# Minibinder design against an Activator of HSP90 ATPase 1 family protein from Chlorobium

Target sequence: MGNVRTEIAISARSADVWRVLFDTAVYPLWNPLVTAVRGLPEEGRTIRIRLKVKSLPPLWVPVVVETLRPAERLCWTFTLPFGLFRAEHCFSLHKEPDGGTRFVNDERFSGLLGEFAGIMMNRLFRGDYEGMDRALARRVGDAV

Starting binder sequence: DEDEELDEVLEFLKTLIKYFKKGGKELLAEIDKDDNPDVPKEAKKKKKKRIETAIKILDLLEKNIGDLLKDPSAFERFISEFEKEIEELAKELN

Backbone model:
Amino acid sequence: MGNVRTEIAISARSADVWRVLFDTAVYPLWNPLVTAVRGLPEEGRTIRIRLKVKSLPPLWVPVVVETLRPAERLCWTFTLPFGLFRAEHCFSLHKEPDGGTRFVNDERFSGLLGEFAGIMMNRLFRGDYEGMDRALARRVGDAV
Amino acid sequence: DEDEELDEVLEFLKTLIKYFKKGGKELLAEIDKDDNPDVPKEAKKKKKKRIETAIKILDLLEKNIGDLLKDPSAFERFISEFEKEIEELAKELN
């Protein structure tokens, strides 16, 4: 199993970070990685996300919302049939002792090419994940 | 609807496969150019073989992915036809 994992410290409470993260309708205004979302996130529901990485054209991807825990965690998955490939993208909020939030942006790849996907995603697109982290922190800061 | 969703998935996968193949080939070239004497030759060879096998599987998926997504029996035919390559990849990734 491979993964891409990035983190950032945000000087805001996890509830305040969550309000920005969960408001997927406004992603087009701030999120450089997930530039749009169609459908309201609910556990078990298929939604569509628009992904933009580097100079590639933006692409729509259907995903299933696997986890929705307010102020804690939002995960969605892309899955190919028969266990051939699975990508689970999770956004996690961890409360810090100083009242801030550690935001973790983690995508895990499993199946036939899961390890190779992890290597390629880190090599090619890690900066785009970090770009989302910084954009979230800025958006939360502007809202305060 | 269902046909539009399949077209979106197909476009996404073909784009991803294209860039993963390109990234894999670039990584192979970097490994060939790396003359670090601290890396054992056998470890370098094993790493290259794993990447080459992944690129080979990506080639096979690129040629078959449309059928795999549109025809449920096509997956069984793909596994059967390319069983050797898939088994070799599983061994090398472990």

All structures and binding effects described here are predicted by computer, and none is measured in a laboratory.

## Binder helix 1 and the target's strands and helices

Trial 1 gives the binder tyrosine in place of Phe12 and serine in place of Glu26. It underperforms the parent sequence, the best design so far, in silico. Phe12 lies against the target's Leu51, Leu59, Val61 and Phe78, while tyrosine keeps only Leu59 and adds Leu56. A hydroxyl probably suits this nonpolar patch poorly, though the serine, which only grazes the target, is not tested separately.

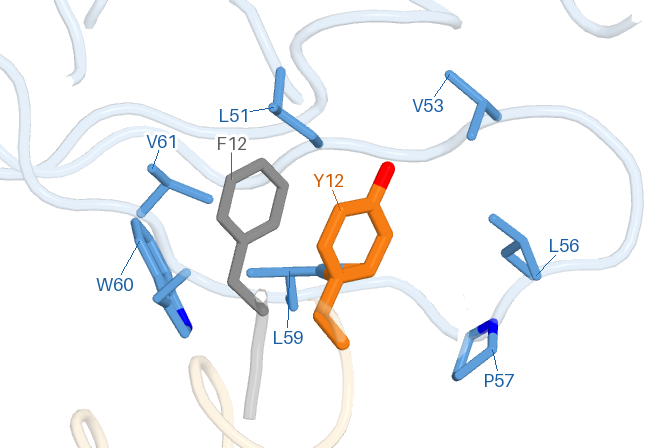
Tyrosine in place of Phe12 near target Leu51, Leu56, Leu59 and Val61, with the old side chain gray, the new one orange and target residues blue. The close-ups each come from a single predicted structure, whose polar contacts are dashed; the discussion ignores those that don't recur across predictions.

Trial 2 uses arginine in place of Glu11, methionine in place of Phe20, lysine in place of Gly24 and isoleucine in place of Leu93. The set is predicted to be damaging. Phe20 spans the target's helical residues Phe116, Ala117, Met120 and Met121, but methionine reaches only the first two. Binder position 11 also loosens from target Leu59, so the loss may have several sources.

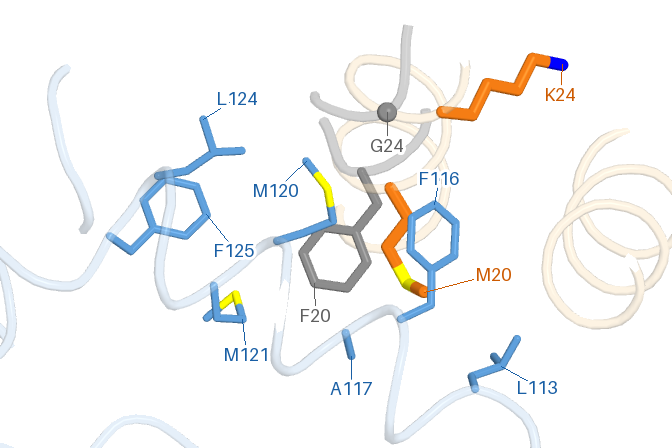
Methionine in place of Phe20 and lysine in place of Gly24, near target Phe116, Ala117, Met120 and Met121.

Trial 3 combines glutamine in place of Glu5, asparagine in place of Glu8, lysine in place of Phe20 and valine in place of Phe75. It underperforms badly in silico, with no reliable binding arrangement. In the parent sequence, Glu8 forms a salt bridge with target Arg48, and Phe75 covers target Phe82 and Leu84. Removing those side chains while putting a charge at hydrophobic position 20 plausibly weakens several anchors at once.

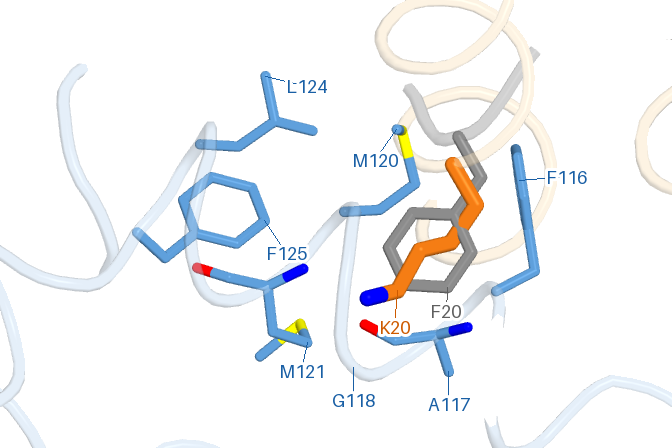
Lysine in place of Phe20, overlaid on the parent sequence's pose, near target Phe116, Met120 and Met121.

Trial 4 has arginine in place of Leu13, tyrosine in place of Phe20, valine in place of Ile57 and leucine in place of Phe75. Severe damage is predicted, and the binder's placement is again uncertain. Leu13 normally meets target Phe78 and Leu80, unlikely partners for a charge, and Ile57 meets target Leu112 and Leu113. No single mutation can be blamed.

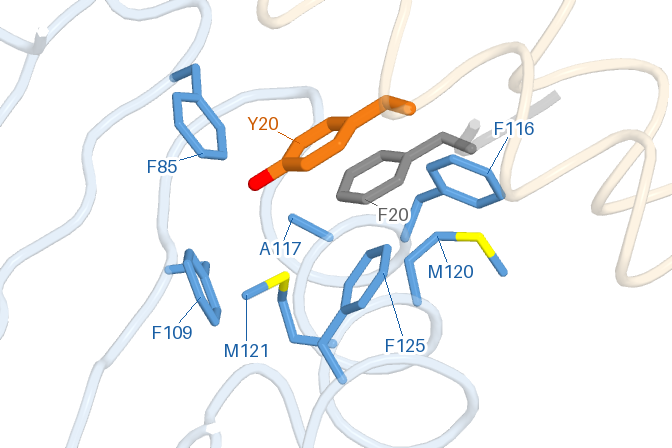
Tyrosine in place of Phe20, near target Phe116, Met120, Met121 and Phe125.

Trial 5 introduces tyrosine in place of Phe20, leucine in place of Arg50, tyrosine in place of Leu58 and arginine in place of Leu69. It falls far below the parent sequence in silico and yields no trustworthy complex. Leucine cannot reproduce Arg50's salt bridge to target Glu115, and both tyrosines bring hydroxyls to positions that rested against target Phe116, where they may lack hydrogen-bond partners.

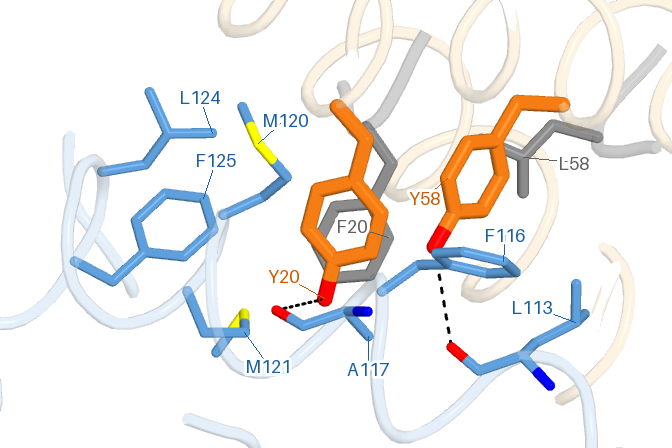
Tyrosine in place of both Phe20 and Leu58, near target Leu113, Phe116 and Met120.

Trial 6 tests lysine in place of Glu8, arginine in place of Tyr19, leucine in place of Ala54 and histidine in place of Leu89. Together they are predicted to be highly damaging. Lysine loses the bridge to target Arg48, which may now repel it, and the contact with target Trp60. Arginine only skims target Leu56, where Tyr19 rested, and helix 1 sheds contacts with target Leu59, Val61 and Pro62.

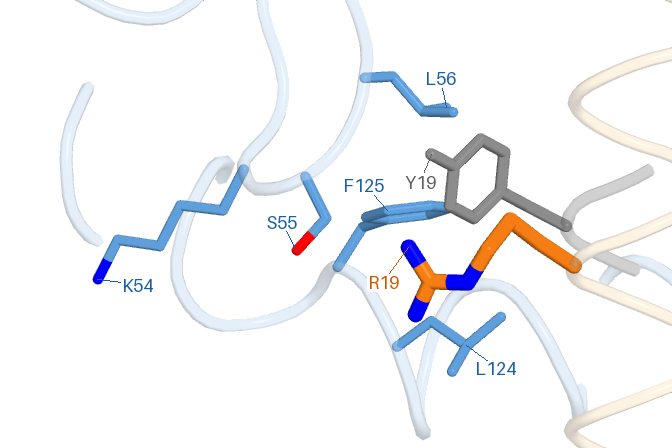
Arginine in place of Tyr19, near target Lys54, Ser55, Leu56, Leu124 and Phe125.

Trial 7 pairs valine in place of Phe20 with phenylalanine in place of Ile86, and underperforms by a wide margin in silico. Of Phe20's target partners, valine retains only Phe116. The new ring at 86 reaches target Leu112 and Phe116, evidently without compensating. Every replacement of Phe20 so far accompanies a loss, suggesting a need for a large, wholly nonpolar ring, although none is tested alone.

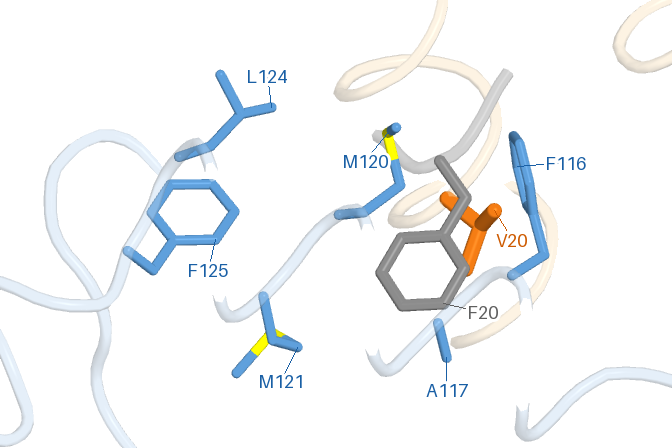
Valine in place of Phe20, near target Phe116, Ala117, Met120 and Met121.

## The target's Phe82 loop and the surface around Phe116

Trial 8 brings isoleucine in place of Glu5, alanine in place of Ile17, methionine in place of Ala54 and lysine in place of Glu85. The combination is predicted to be advantageous and becomes the parent sequence. Methionine extends position 54 from target Phe116 to Leu113, and isoleucine offers target Pro62 a nonpolar neighbor. Binder Glu4 also gains a bridge to target Arg48. Positions 17 and 85 make no lasting target contact, but the credit cannot be divided.

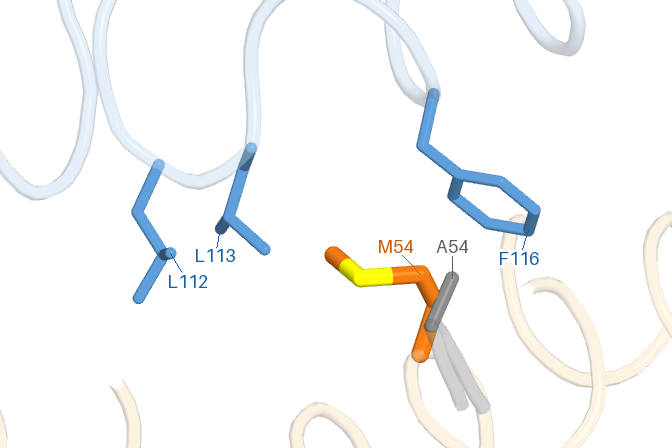
Methionine in place of Ala54, near target Leu112, Leu113 and Phe116.

Trial 9 tries alanine in place of Tyr19 and valine in place of Ile65. The pair is predicted to be tolerated, with no clear gain, so the parent sequence stays. Alanine still meets target Leu56, which suggests that the ring is dispensable. Position 65 remains off the interface.

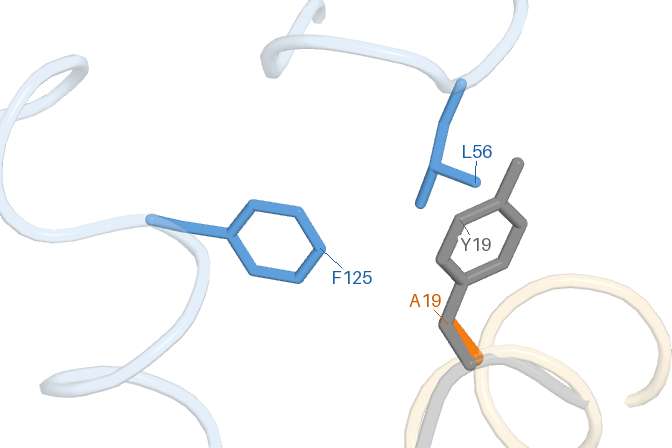
Alanine in place of Tyr19, near target Leu56 and Phe125.

With alanine in place of Leu13 and isoleucine in place of Pro72, trial 10 matches the parent sequence in silico and is not kept. Alanine holds target Leu80 but loses Phe78, while isoleucine gains the target's loop residues Pro81 and Phe82. The two effects may offset each other.

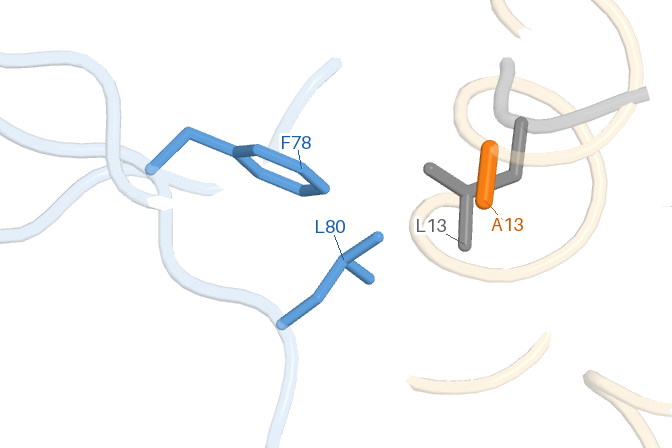
Alanine in place of Leu13, near target Phe78 and Leu80.

Trial 11 has phenylalanine in place of Tyr19, glutamate in place of Arg50, leucine in place of Phe75 and phenylalanine in place of Glu76. These are predicted to be tolerated, and the parent sequence is unchanged. Position 50 loses its bridge to target Glu115, so that pairing appears optional. Leucine at 75 keeps target Pro81 and Phe82 but not Leu84, and the rings at 19 and 76 preserve the old contacts.

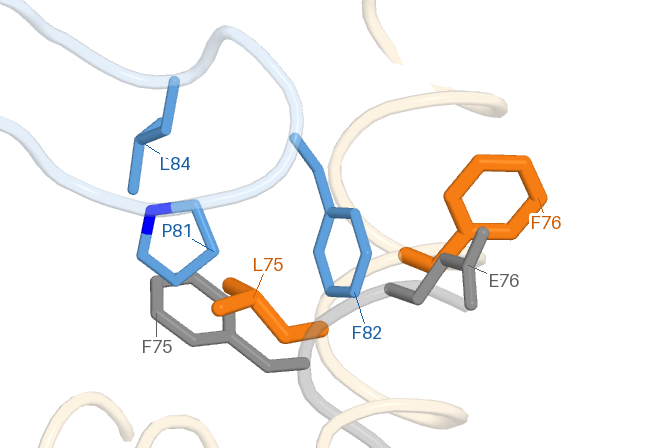
Leucine in place of Phe75 and phenylalanine in place of Glu76, near target Pro81, Phe82 and Leu84.

Trial 12 combines methionine in place of Gly24, tyrosine in place of Met54, leucine in place of Pro72 and histidine in place of Phe75. It underperforms heavily in silico. Methionine gains target Phe116 and Met120, and tyrosine keeps Met54's partners, but histidine comes away from target Pro81, Phe82 and Leu84. Since leucine is tolerated at 75 in trial 11, histidine's polarity is a plausible cause.

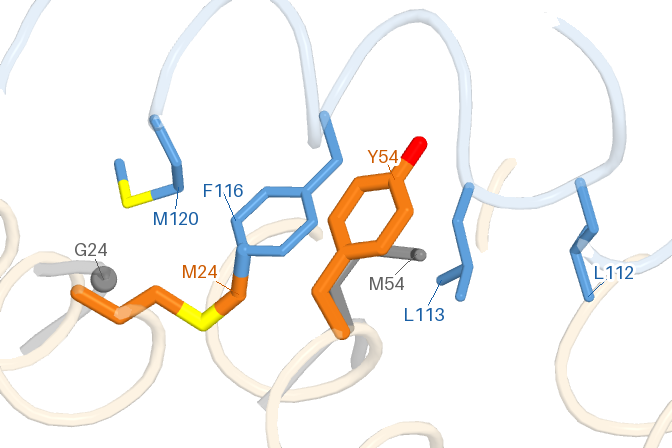
Tyrosine in place of Met54 and methionine in place of Gly24, near target Leu113, Phe116 and Met120.

Trial 13 uses glutamine in place of Glu11, phenylalanine in place of Tyr19, arginine in place of Phe20 and aspartate in place of Glu76. The predicted damage is large. Arginine keeps none of Phe20's contacts, aspartate leaves target Phe82, and glutamine only brushes target Leu59. The ring at 19 spreads to target Met120, Leu124 and Phe125, yet apparently cannot substitute for Phe20.

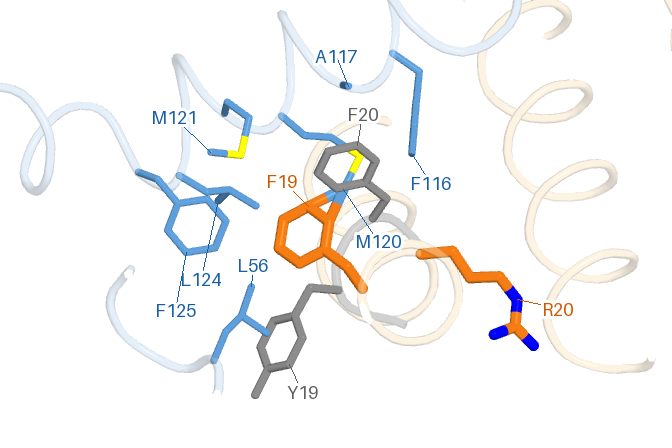
Phenylalanine in place of Tyr19 and arginine in place of Phe20, near target Leu56, Met120, Met121 and Phe125.

## Target Phe125, Leu112 and the edges of the interface

Trial 14, with methionine in place of Leu16 and alanine in place of Tyr19, outperforms the parent sequence in silico and replaces it. Leu16 only grazes target Phe85, whereas the longer, flexible methionine settles against target Phe125. Alanine keeps target Leu56, and binder Thr15 gains target Pro57. Alanine at 19 brings no gain in trial 9, which points toward methionine, though the two may cooperate.

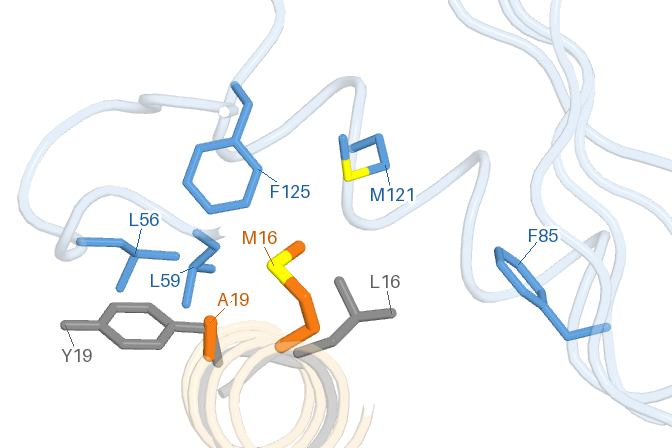
Methionine in place of Leu16 and alanine in place of Tyr19, near target Leu56, Phe85 and Phe125.

Trial 15 makes two mutations in helix 3, valine in place of Ile79 and leucine in place of Ile86. They are predicted to be advantageous and are carried forward. Position 79 still meets target Phe82 and Leu84, and position 86 still meets target Leu112, while target Leu113 passes from binder Leu58 to Ile57. These contacts do not explain the gain.

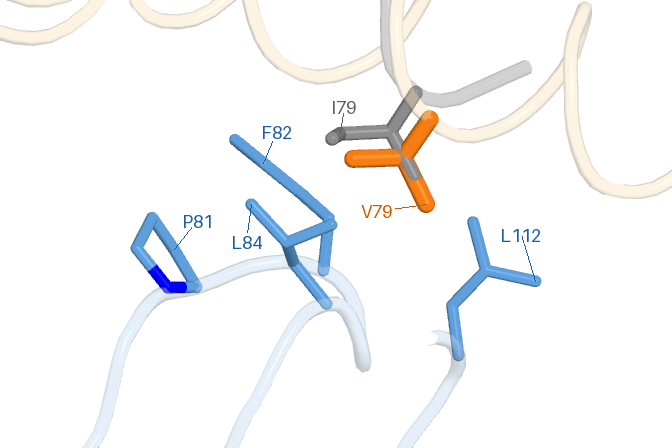
Valine in place of Ile79, near target Pro81, Phe82, Leu84 and Leu112.

Trial 16 puts threonine in place of both Val9 and Lys14, and underperforms in silico. Position 9 trades target Pro62 for Phe78, and binder Phe75 and Glu76 lose contacts with the target's Phe82 loop. Position 14 has no stable target partner either way, so a hydroxyl among nonpolar groups at 9 is the likelier cause, though threonine may also weaken the helix.

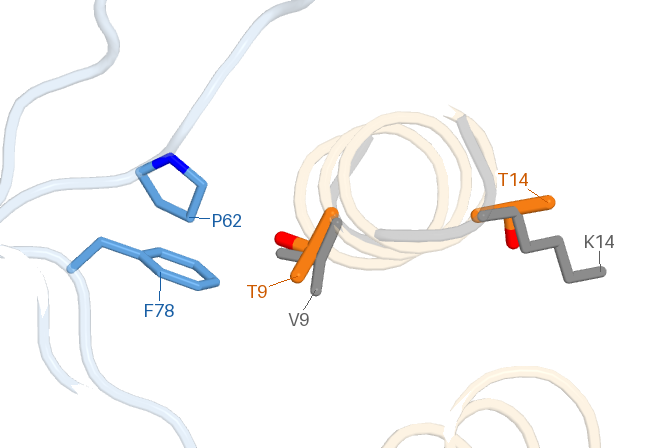
Threonine in place of Val9 and Lys14, with target Pro62 and Phe78.

In trial 17, aspartate in place of Glu26 and arginine in place of Lys46 are predicted to be neutral and are not retained. Both preserve charge. Position 26 still only brushes target Arg123, and position 46 stays clear of the target.

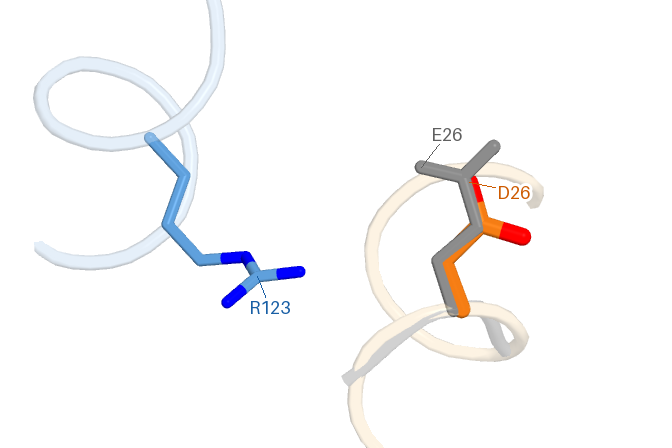
Aspartate in place of Glu26, near target Arg123.

Trial 18 has valine in place of Leu13, isoleucine in place of Met54, valine in place of Leu61 and alanine in place of Val79. The set is predicted to be damaging. Position 13 loses target Phe78 and position 79 loses target Leu84, although isoleucine at 54 adds target Leu113. Binder Met16 also leaves target Phe125. Shortening several nonpolar side chains together probably loosens the fit.

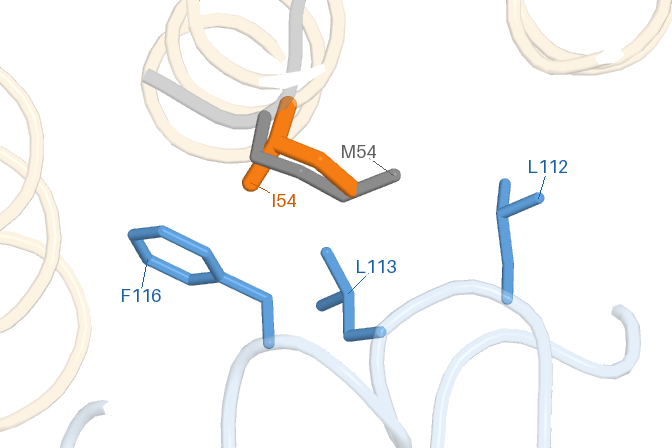
Isoleucine in place of Met54, near target Leu112, Leu113 and Phe116.

Trial 19 tests leucine in place of Glu8, isoleucine in place of Leu13, aspartate in place of Glu26 and arginine in place of Glu83. It performs on a par with the parent sequence in silico and is not adopted. Leucine exchanges the salt bridge to target Arg48 for nonpolar contact and keeps target Trp60. Isoleucine retains Leu13's partners, and arginine adds a hydrogen bond to the backbone of target Phe82, with no net predicted benefit.

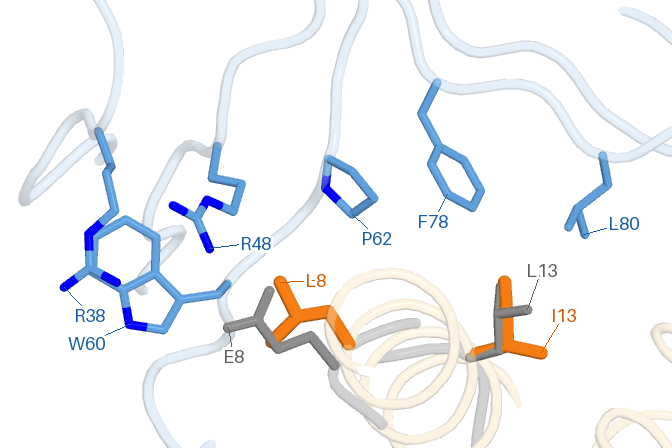
Leucine in place of Glu8 and isoleucine in place of Leu13, near target Arg48, Trp60, Phe78 and Leu80.

## The whole interface

The best design is that of trial 15, which also carries the mutations of trials 8 and 14. It far outperforms the starting binder in silico, and its interface is modelled with confidence.

Final binder sequence: DEDEILDEVLEFLKTMAKAFKKGGKELLAEIDKDDNPDVPKEAKKKKKKRIETMIKILDLLEKNIGDLLKDPSAFERFVSEFEKKLEELAKELN

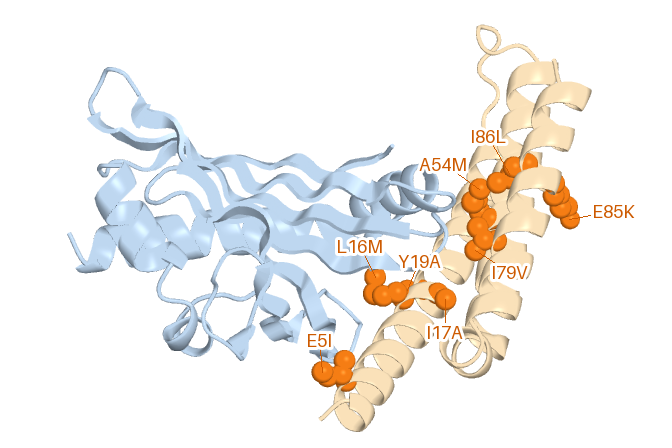
The final complex, with the target pale blue, the binder pale orange and side chains that differ from the start as orange spheres.

The predictions favor broad hydrophobic coverage. On binder helix 1, they favor Phe20 against target Ala117, Met120 and Met121, Phe12 against target Leu59, Val61 and Phe78, and Met16 reaching target Phe125. Nonpolar residues suit positions 5, 9 and 13, while alanine suffices at 19. On helix 2, Ile51, Met54 and Leu58 surround target Phe116. On helix 3, the target's Phe82 loop favors phenylalanine or possibly leucine at 75 and valine at 79, with Leu86 against target Leu112.

At the edges, binder Glu4 pairs with target Arg38 and Arg48, Glu8 with Arg48, and Glu30 with Arg123, although leucine is tolerated at 8. The predictions argue against replacing Phe20, placing polar or charged groups at 9, 12, 13 or 75, putting lysine at 8, and shrinking several core contacts at once. Because the mutations are tested in groups, each single-position preference remains an inference.